# Nanobody mutations against a Kribbella antitoxin YezG family protein

Target, an antitoxin YezG family protein from Kribbella (possibly one domain of it): MDRKFALDDEGQDAAAELRYEMWQADKGTWYNADFSLTRSGGFHAEFDYDNPPFGGDVDADLLLEDQRLLPRTADQLPEWHPAARLDR

Starting nanobody (both chains numbered sequentially): QVQLQESGGGLVQAGGSLRLSCAASGNTSGIFLMGWYRQAPGKEREFVAGIIGRATYYADSVKGRFTISRDNAKNTVYLQMNSLKPEDTAVYYCAALDYRSGENYWGQGTQVTVSS

Structure prediction before any mutation:
Amino acid sequence: MDRKFALDDEGQDAAAELRYEMWQADKGTWYNADFSLTRSGGFHAEFDYDNPPFGGDVDADLLLEDQRLLPRTADQLPEWHPAARLDR
Amino acid sequence: QVQLQESGGGLVQAGGSLRLSCAASGNTSGIFLMGWYRQAPGKEREFVAGIIGRATYYADSVKGRFTISRDNAKNTVYLQMNSLKPEDTAVYYCAALDYRSGENYWGQGTQVTVSS
């Protein structure tokens, strides 16, 4: 049985904490993650550093606050990120 | 390297309860997802329950009877098993995922036997 862990339910708190734990100064942290609790083969995770959270359904103010708390350097900000526009 | 150690298995009558523990030791800073699998004789190992932070997930066959919980201060997960059935008889394995390596770690397993 495979279960996707995404930004839902109680999983949002776990994801937020993991995002902070995984943050690195030269990389930032991921925006989306998929977690698989497989039927027989153990656990798996994939982390997406490139695409917007919630499929883009997120306020720019929240993304700017996220950048303030968990910053990326300008060369690592995706073009869709509102902080990339402020640097232009 | 991470080591997982299960405890709490044993023999119990149907309808009874057991509580399993799994303690993680070693370099545990990347362990974020922990849980339980089980394997009955002659069957494929199957997922039982998992925990990520406070989020919990269960196989349909145990939902409502089993509860997974975690003590982050001790790097320990628990499986409270209530209303046990003979079909729950299996070796129960603790599993953990380390986000740094992408590797799964497994315990040695603990036997749970439910008699009718």
């Amino acid at each position: 049985m495979d279960r996707k862990f995404a930004l839902d339910d109680e999983g949002q708190d776990a994801a937020a904490e993991l995002r902070y734990e995984m943050w690195q100064a030269d990389k930032g942290t991921w925006y989306n993650a998929d977690f698989s609790l497989t039927r027989s083969g153990g656990f798996h995770a994939e982390f997406d550093y490139d695409n917007p959270p919630f499929g883009g359904d997120v306020d720019a103010d929240l993304l700017l606050e996220d950048q303030r708390l968990l910053p990326r350097t300008a060369d690592q900000l995706p073009e869709w990120h509102p902080a990339a526009r402020l640097d232009r | 390297q991470v080591q997982l150690q299960e405890s709490g298995g044993g023999l119990v009558q149907a309808g009874g309860s057991l509580r399993l523990s799994c303690a993680a030791s070693g370099n545990t800073s990347g362990i974020f997802l922990m849980g339980w699998y089980r394997q009955a004789p002659g069957k494929e190992r199957e997922f039982v329950a998992g925990i990520i932070g406070r989020a919990t997930y269960y196989a349909d066959s145990v939902k409502g009877r089993f509860t997974i919980s975690r003590d982050n201060a001790k790097n320990t997960v628990y499986l409270q098993m209530n209303s046990l059935k003979p079909e729950d008889t299996a070796v129960y394995y603790c599993a953990a995922l380390d986000y740094r390596s992408g590797e799964n770690y497994w315990g040695q397993g603990t036997q749970v036997t439910v008699s009718s």

All structures and outcomes here came from a prediction model, and real binding may differ.

1. Methionine in place of Gly35 (CDR1), with aspartate in place of Tyr58 (CDR2), was computed to be highly unfavorable. Gly35 had grazed the target's Phe43, while Tyr58 had no consistent contact. The model could not place the variant reliably. Methionine may have crowded Phe43, though either mutation could have been responsible.

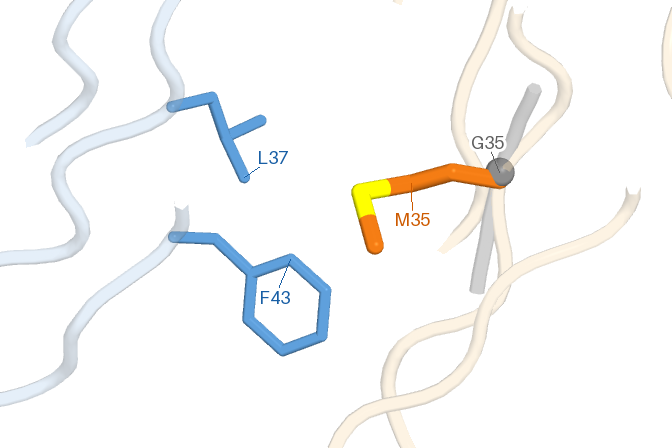
Methionine in place of Gly35 near the target's Leu37 and Phe43, with the old side chain gray, the new one orange and target residues blue. Here and below, any dashes link polar atoms that lie close in one sampled model; only those that persist from model to model count as bonds in the text.

2. With histidine in place of Ile52 and proline in place of Gly53, both in CDR2, the variant scored below the current lead, still the starting design. Position 52 moved from the target's Ala14 to Phe5, and proline settled against Ala14. Binder Glu44 gained a salt bridge to target Arg39, but binder Ala55 left target Glu10. These exchanges offered no clear explanation.

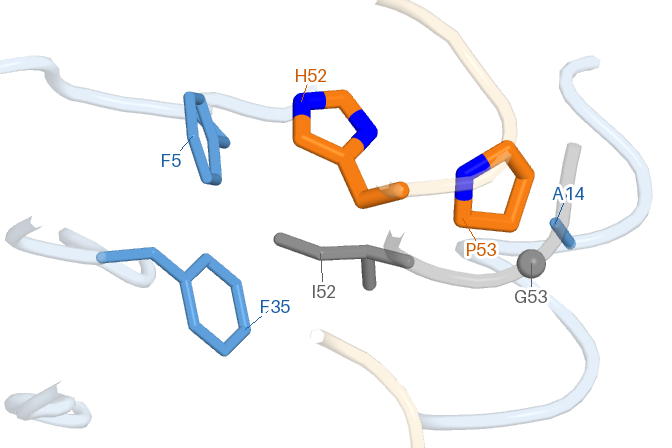
Histidine and proline in place of Ile52 and Gly53, with target Phe5, Ala14 and Phe35.

3. Tryptophan in place of Phe32 (CDR1), together with serine in place of Gly35, gave a predicted loss. The larger ring kept the target's Leu18 and Phe35 and added Ala14, while serine only brushed Phe43. In the binder's framework, Tyr37 lost packing against target Thr38 and Phe43, and Phe47 lost its backbone hydrogen bond to target Arg39. That loosening may have outweighed the added contact.

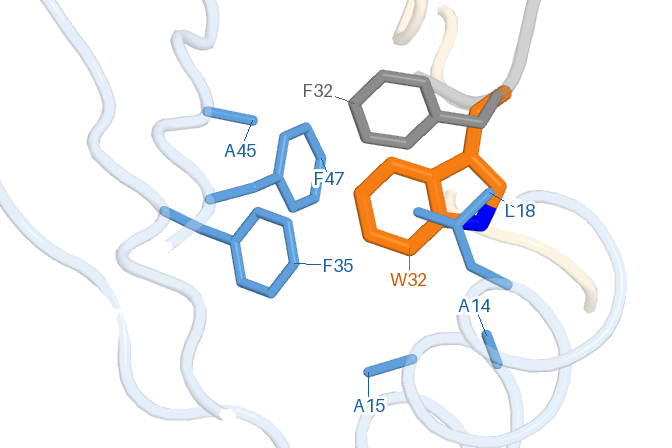
Tryptophan in place of Phe32, with target Ala14, Leu18 and Phe35.

4. Tyrosine in place of Phe32 left the prediction about level, and the lead stayed. The ring kept target Leu18, gave up Phe35, and both touched Ala14 and hydrogen-bonded to its backbone, while binder Ile52 lost Ala14. The new bond perhaps offset the lost packing.

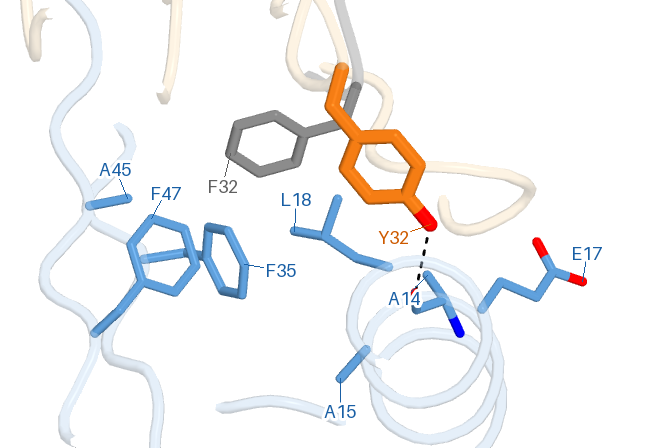
Tyrosine in place of Phe32, with target Ala14, Leu18 and Phe35.

5. Alanine in place of Gly35 made the nanobody less likely to bind, by the model. The added methyl pressed against target Phe43, but binder Phe32 lost target Phe35, and binder Tyr37 lost packing with target Thr38 and Ser40. Like the methionine and serine variants, this suggested that Phe43 needed the space glycine left open.

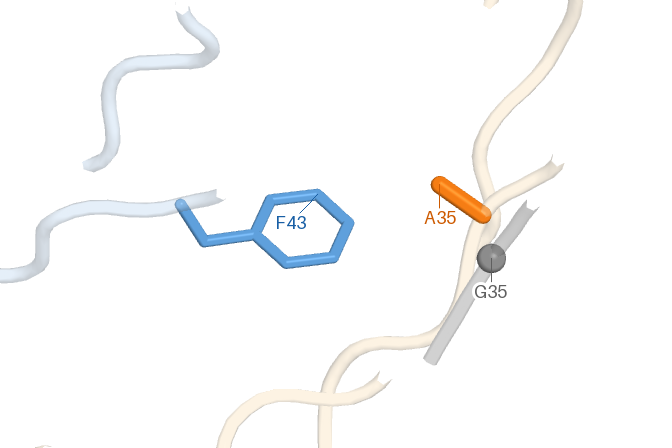
Alanine in place of Gly35, with target Phe43.

6. A large predicted loss followed from tyrosine in place of Ala95 (CDR3). Alanine had rested against the target's Phe43, and with tyrosine no dependable complex emerged. The bulky ring probably took up room that Phe43 required.

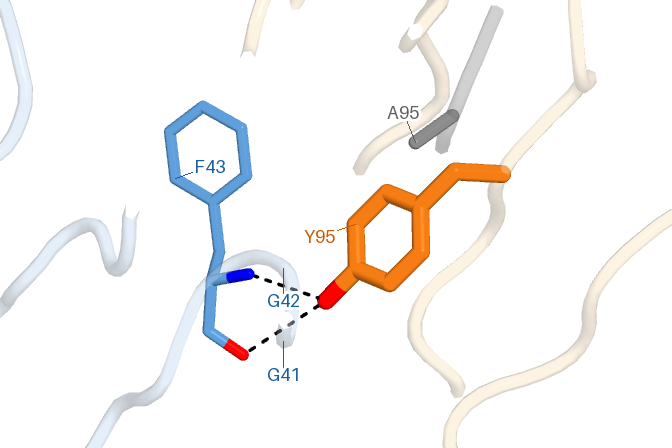
Tyrosine in place of Ala95, with target Gly41, Gly42 and Phe43.

7. Aspartate in place of Asn104 (CDR3) was computed to be unfavorable. Both residues hydrogen-bonded to the backbone of target Phe43, but only asparagine also packed against Gly42 and Phe43. A neutral amide seemed to suit this spot better than a charged carboxylate, which is costlier to strip of water.

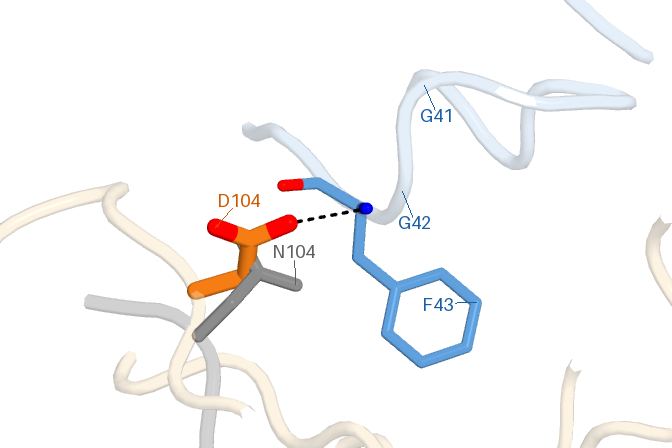
Aspartate in place of Asn104, with target Gly42 and Phe43.

8. The variant with valine in place of Leu33 (CDR1) and threonine in place of Leu97 (CDR3) scored below the current lead. Both shorter side chains still met target Phe43, but position 33 lost target Leu37 and position 97 lost His44. Threonine's new hydrogen bond to the Phe43 backbone apparently did not repay the thinner packing, which included binder Tyr99 leaving target Leu18.

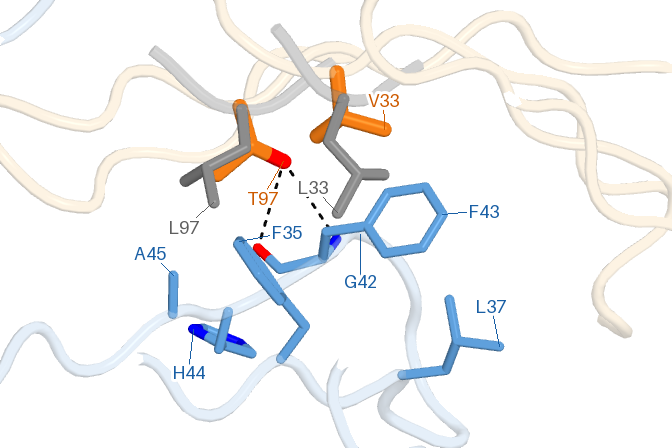
Valine and threonine in place of Leu33 and Leu97, with target Leu37, Phe43 and His44.

9. Leucine in place of Ile52 and valine in place of Gly53 brought a predicted gain, and this variant became the current lead. Position 52 shifted from the target's Ala14 to Phe35, while valine packed against Ala14, which glycine had only skimmed. Binder Arg54 also formed a salt bridge with target Glu17. The pair plausibly covered more nonpolar surface, though neither mutation could be credited alone.

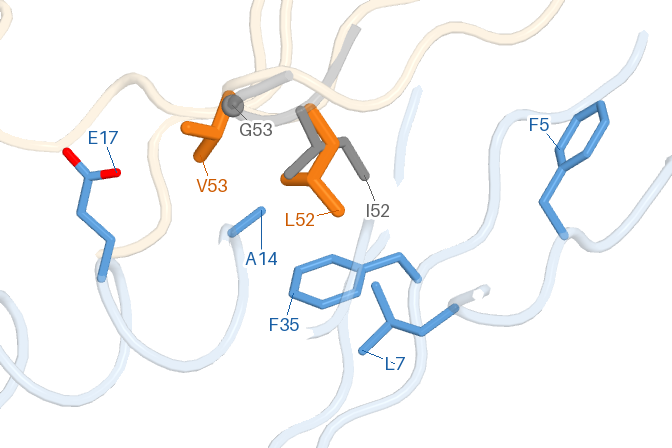
Leucine and valine in place of Ile52 and Gly53, with target Ala14, Glu17 and Phe35.

10. Combining tyrosine in place of Leu33 with phenylalanine in place of Tyr57 (CDR2) was computed to be roughly neutral, and neither was kept. Both positions lost target Leu37 while holding Phe43 and Phe5, respectively, and binder Tyr37 lost its hydrogen bond to target Thr38. New packing of binder Phe32 with target Ala45, and binder Leu52 with target Phe43, may have compensated.

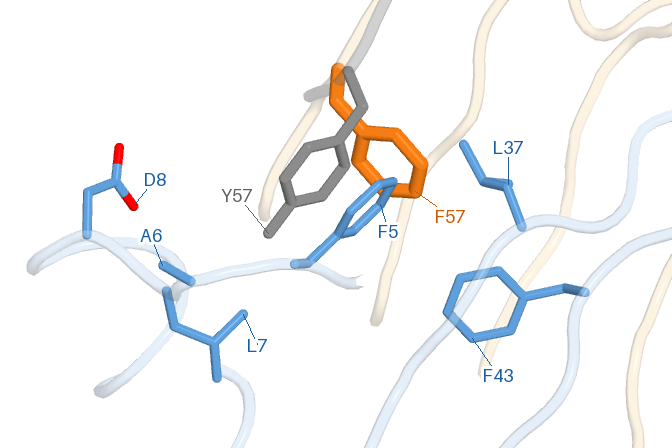
Phenylalanine in place of Tyr57, with target Phe5 and Leu37.

11. Proline in place of Thr56 (CDR2) scored above the current lead and replaced it, retaining Leu52 and Val53. Like threonine, proline made only glancing contact with target Glu10, although binder Phe32 now reached target Ala45. Local contacts did not explain the gain; proline's constrained backbone may have steadied the loop.

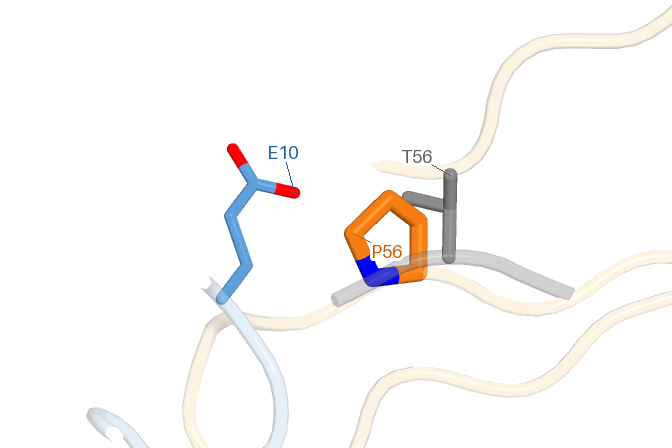
Proline in place of Thr56, with target Glu10.

12. Serine in place of Arg54 (CDR2) produced no clear predicted change, so arginine stayed. The salt bridge to target Glu17 gave way to faint contact with Ala14 and Glu17. That charge pair therefore seemed to contribute little, as is common when water can compete for both partners.

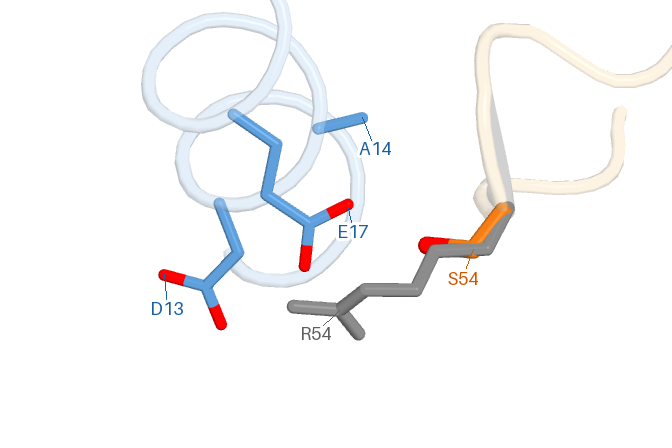
Serine in place of Arg54, with target Ala14 and Glu17.

13. With histidine in place of Phe32, the nanobody was much less likely to bind, by the model. Phenylalanine had nestled among the target's Leu18, Phe35, Ala45 and Phe47. Histidine kept only Leu18 and hydrogen-bonded to Glu21, while binder Leu33 lost target Leu37. Given that tyrosine had been tolerated earlier, this nonpolar patch probably needed a larger, more hydrophobic ring than histidine's.

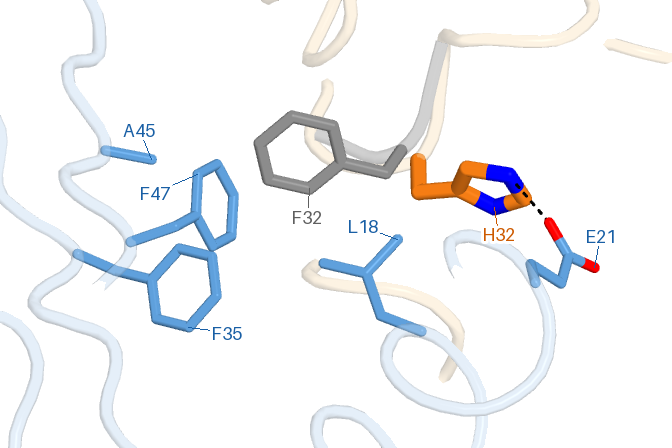
Histidine in place of Phe32, with target Leu18, Glu21, Phe35, Ala45 and Phe47.

14. Isoleucine in place of Leu52, paired with phenylalanine in place of Asn104, scored far below the current lead. Isoleucine kept target Phe35 and added Phe5. Phenylalanine lay against target Gly42 and Phe43 but lost asparagine's hydrogen bond to the backbone. Binder Phe32, Leu33 and Tyr37 also shed contacts. The missing bond was a plausible cause, but the mutations were not separated.

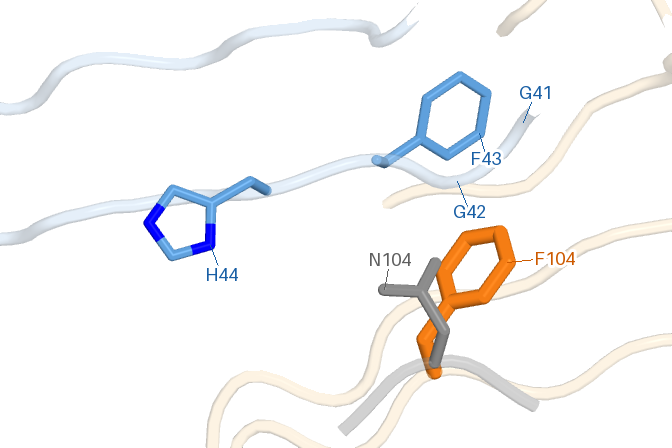
Phenylalanine in place of Asn104, with target Gly42 and Phe43.

15. Phenylalanine in place of Met34 (CDR1) and isoleucine in place of Tyr57 were together computed to be unfavorable. Position 34 remained marginal to target Phe43, and isoleucine kept Phe5. Target Leu37 lost both binder residues 33 and 57, but that had been tolerated in variant 10. Losing the aromatic ring at 57 or disturbing the nanobody's core at 34 may have mattered more.

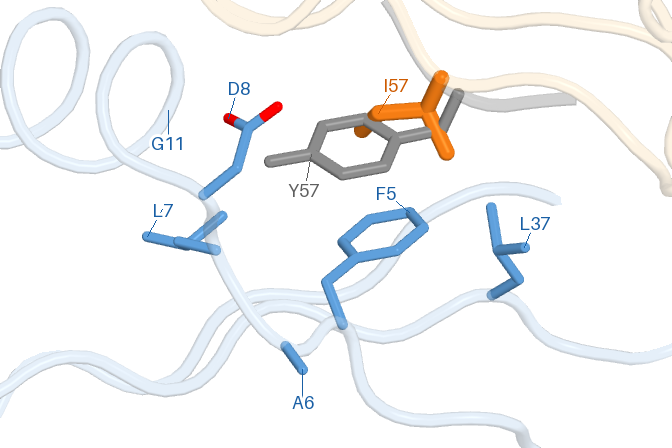
Isoleucine in place of Tyr57, with target Phe5 and Leu37.

16. Glycine in place of Leu33, with phenylalanine in place of Leu97, led to a large predicted loss. Phenylalanine preserved leucine's contacts with target Phe43, His44 and Ala45, whereas glycine lost Leu37 and scarcely reached Phe43. Binder Tyr37 also left Phe43, and binder Glu44 left target Ser40. A gap at position 33 seemed a likely cause, though the larger residue at 97 could have contributed.

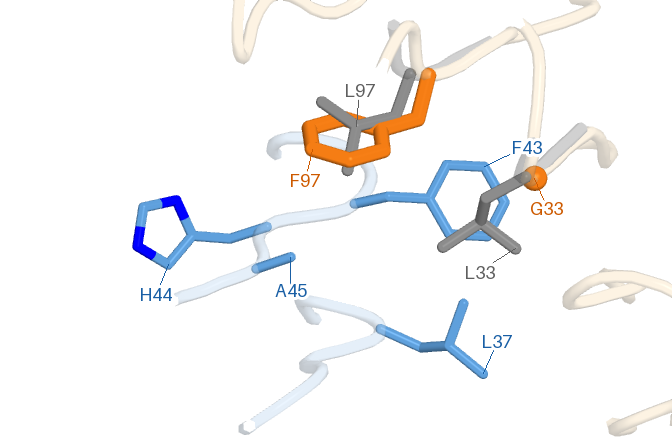
Glycine and phenylalanine in place of Leu33 and Leu97, with target Leu37, Phe43, His44 and Ala45.

17. Phenylalanine in place of Tyr99 (CDR3) and leucine in place of Asn104 scored below the current lead. Phe99 kept the target's Leu18, Met22 and Phe47 and added Phe35 and Ala45, while binder Phe32 lost Phe35, Ala45 and Phe47, suggesting that the two rings competed for one patch. Leu104 kept its packing but lacked the hydrogen bond to target Phe43's backbone.

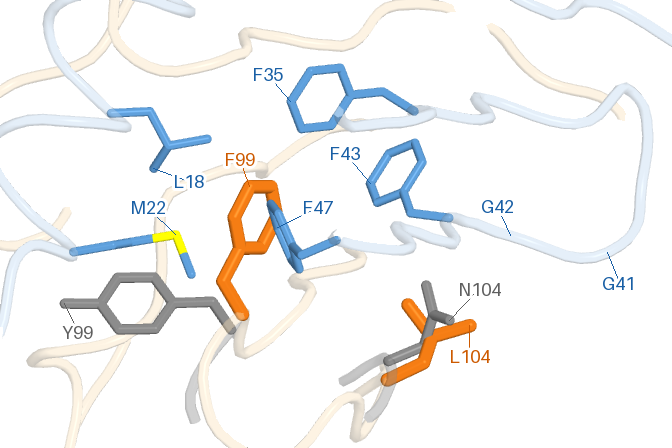
Phenylalanine and leucine in place of Tyr99 and Asn104, with target Leu18, Met22, Phe35, Phe43 and Phe47.

The best design was variant 11, carrying Leu52, Val53 and Pro56. It scored above the starting nanobody, with a moderately confident predicted interface.

Final sequence: QVQLQESGGGLVQAGGSLRLSCAASGNTSGIFLMGWYRQAPGKEREFVAGILVRAPYYADSVKGRFTISRDNAKNTVYLQMNSLKPEDTAVYYCAALDYRSGENYWGQGTQVTVSS

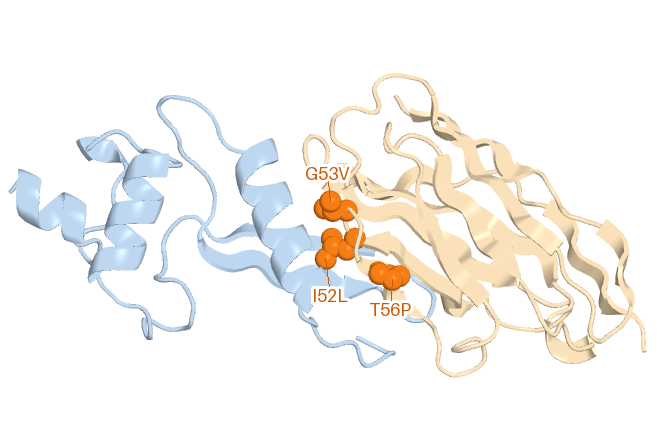
The final complex, with the target pale blue, the binder pale orange and side chains differing from the start as orange spheres.

The predictions favored a close fit around the target's Phe43: small binder residues at Gly35 and Ala95, substantial hydrophobic ones at 33 and 97, and Asn104 supplying both neutral packing and a hydrogen bond to the target's backbone. The framework residues Tyr37, Glu44, Arg45 and Phe47, never mutated, held the target's loop from Thr38 to Gly42.

Around the target's Leu18 and Phe35, the model favored phenylalanine or tyrosine at binder position 32, beside Tyr99. In CDR2 it preferred Leu52 and Val53 together, facing target Phe35 and Ala14, plus Pro56, and tolerated either tyrosine or phenylalanine at 57 against target Phe5. The salt bridge from binder Arg54 appeared dispensable. The predictions argued against added bulk at 35 or 95, histidine at 32 and aspartate at 104. From paired mutations only, they also cautioned against shrinking Leu33 or making position 104 hydrophobic.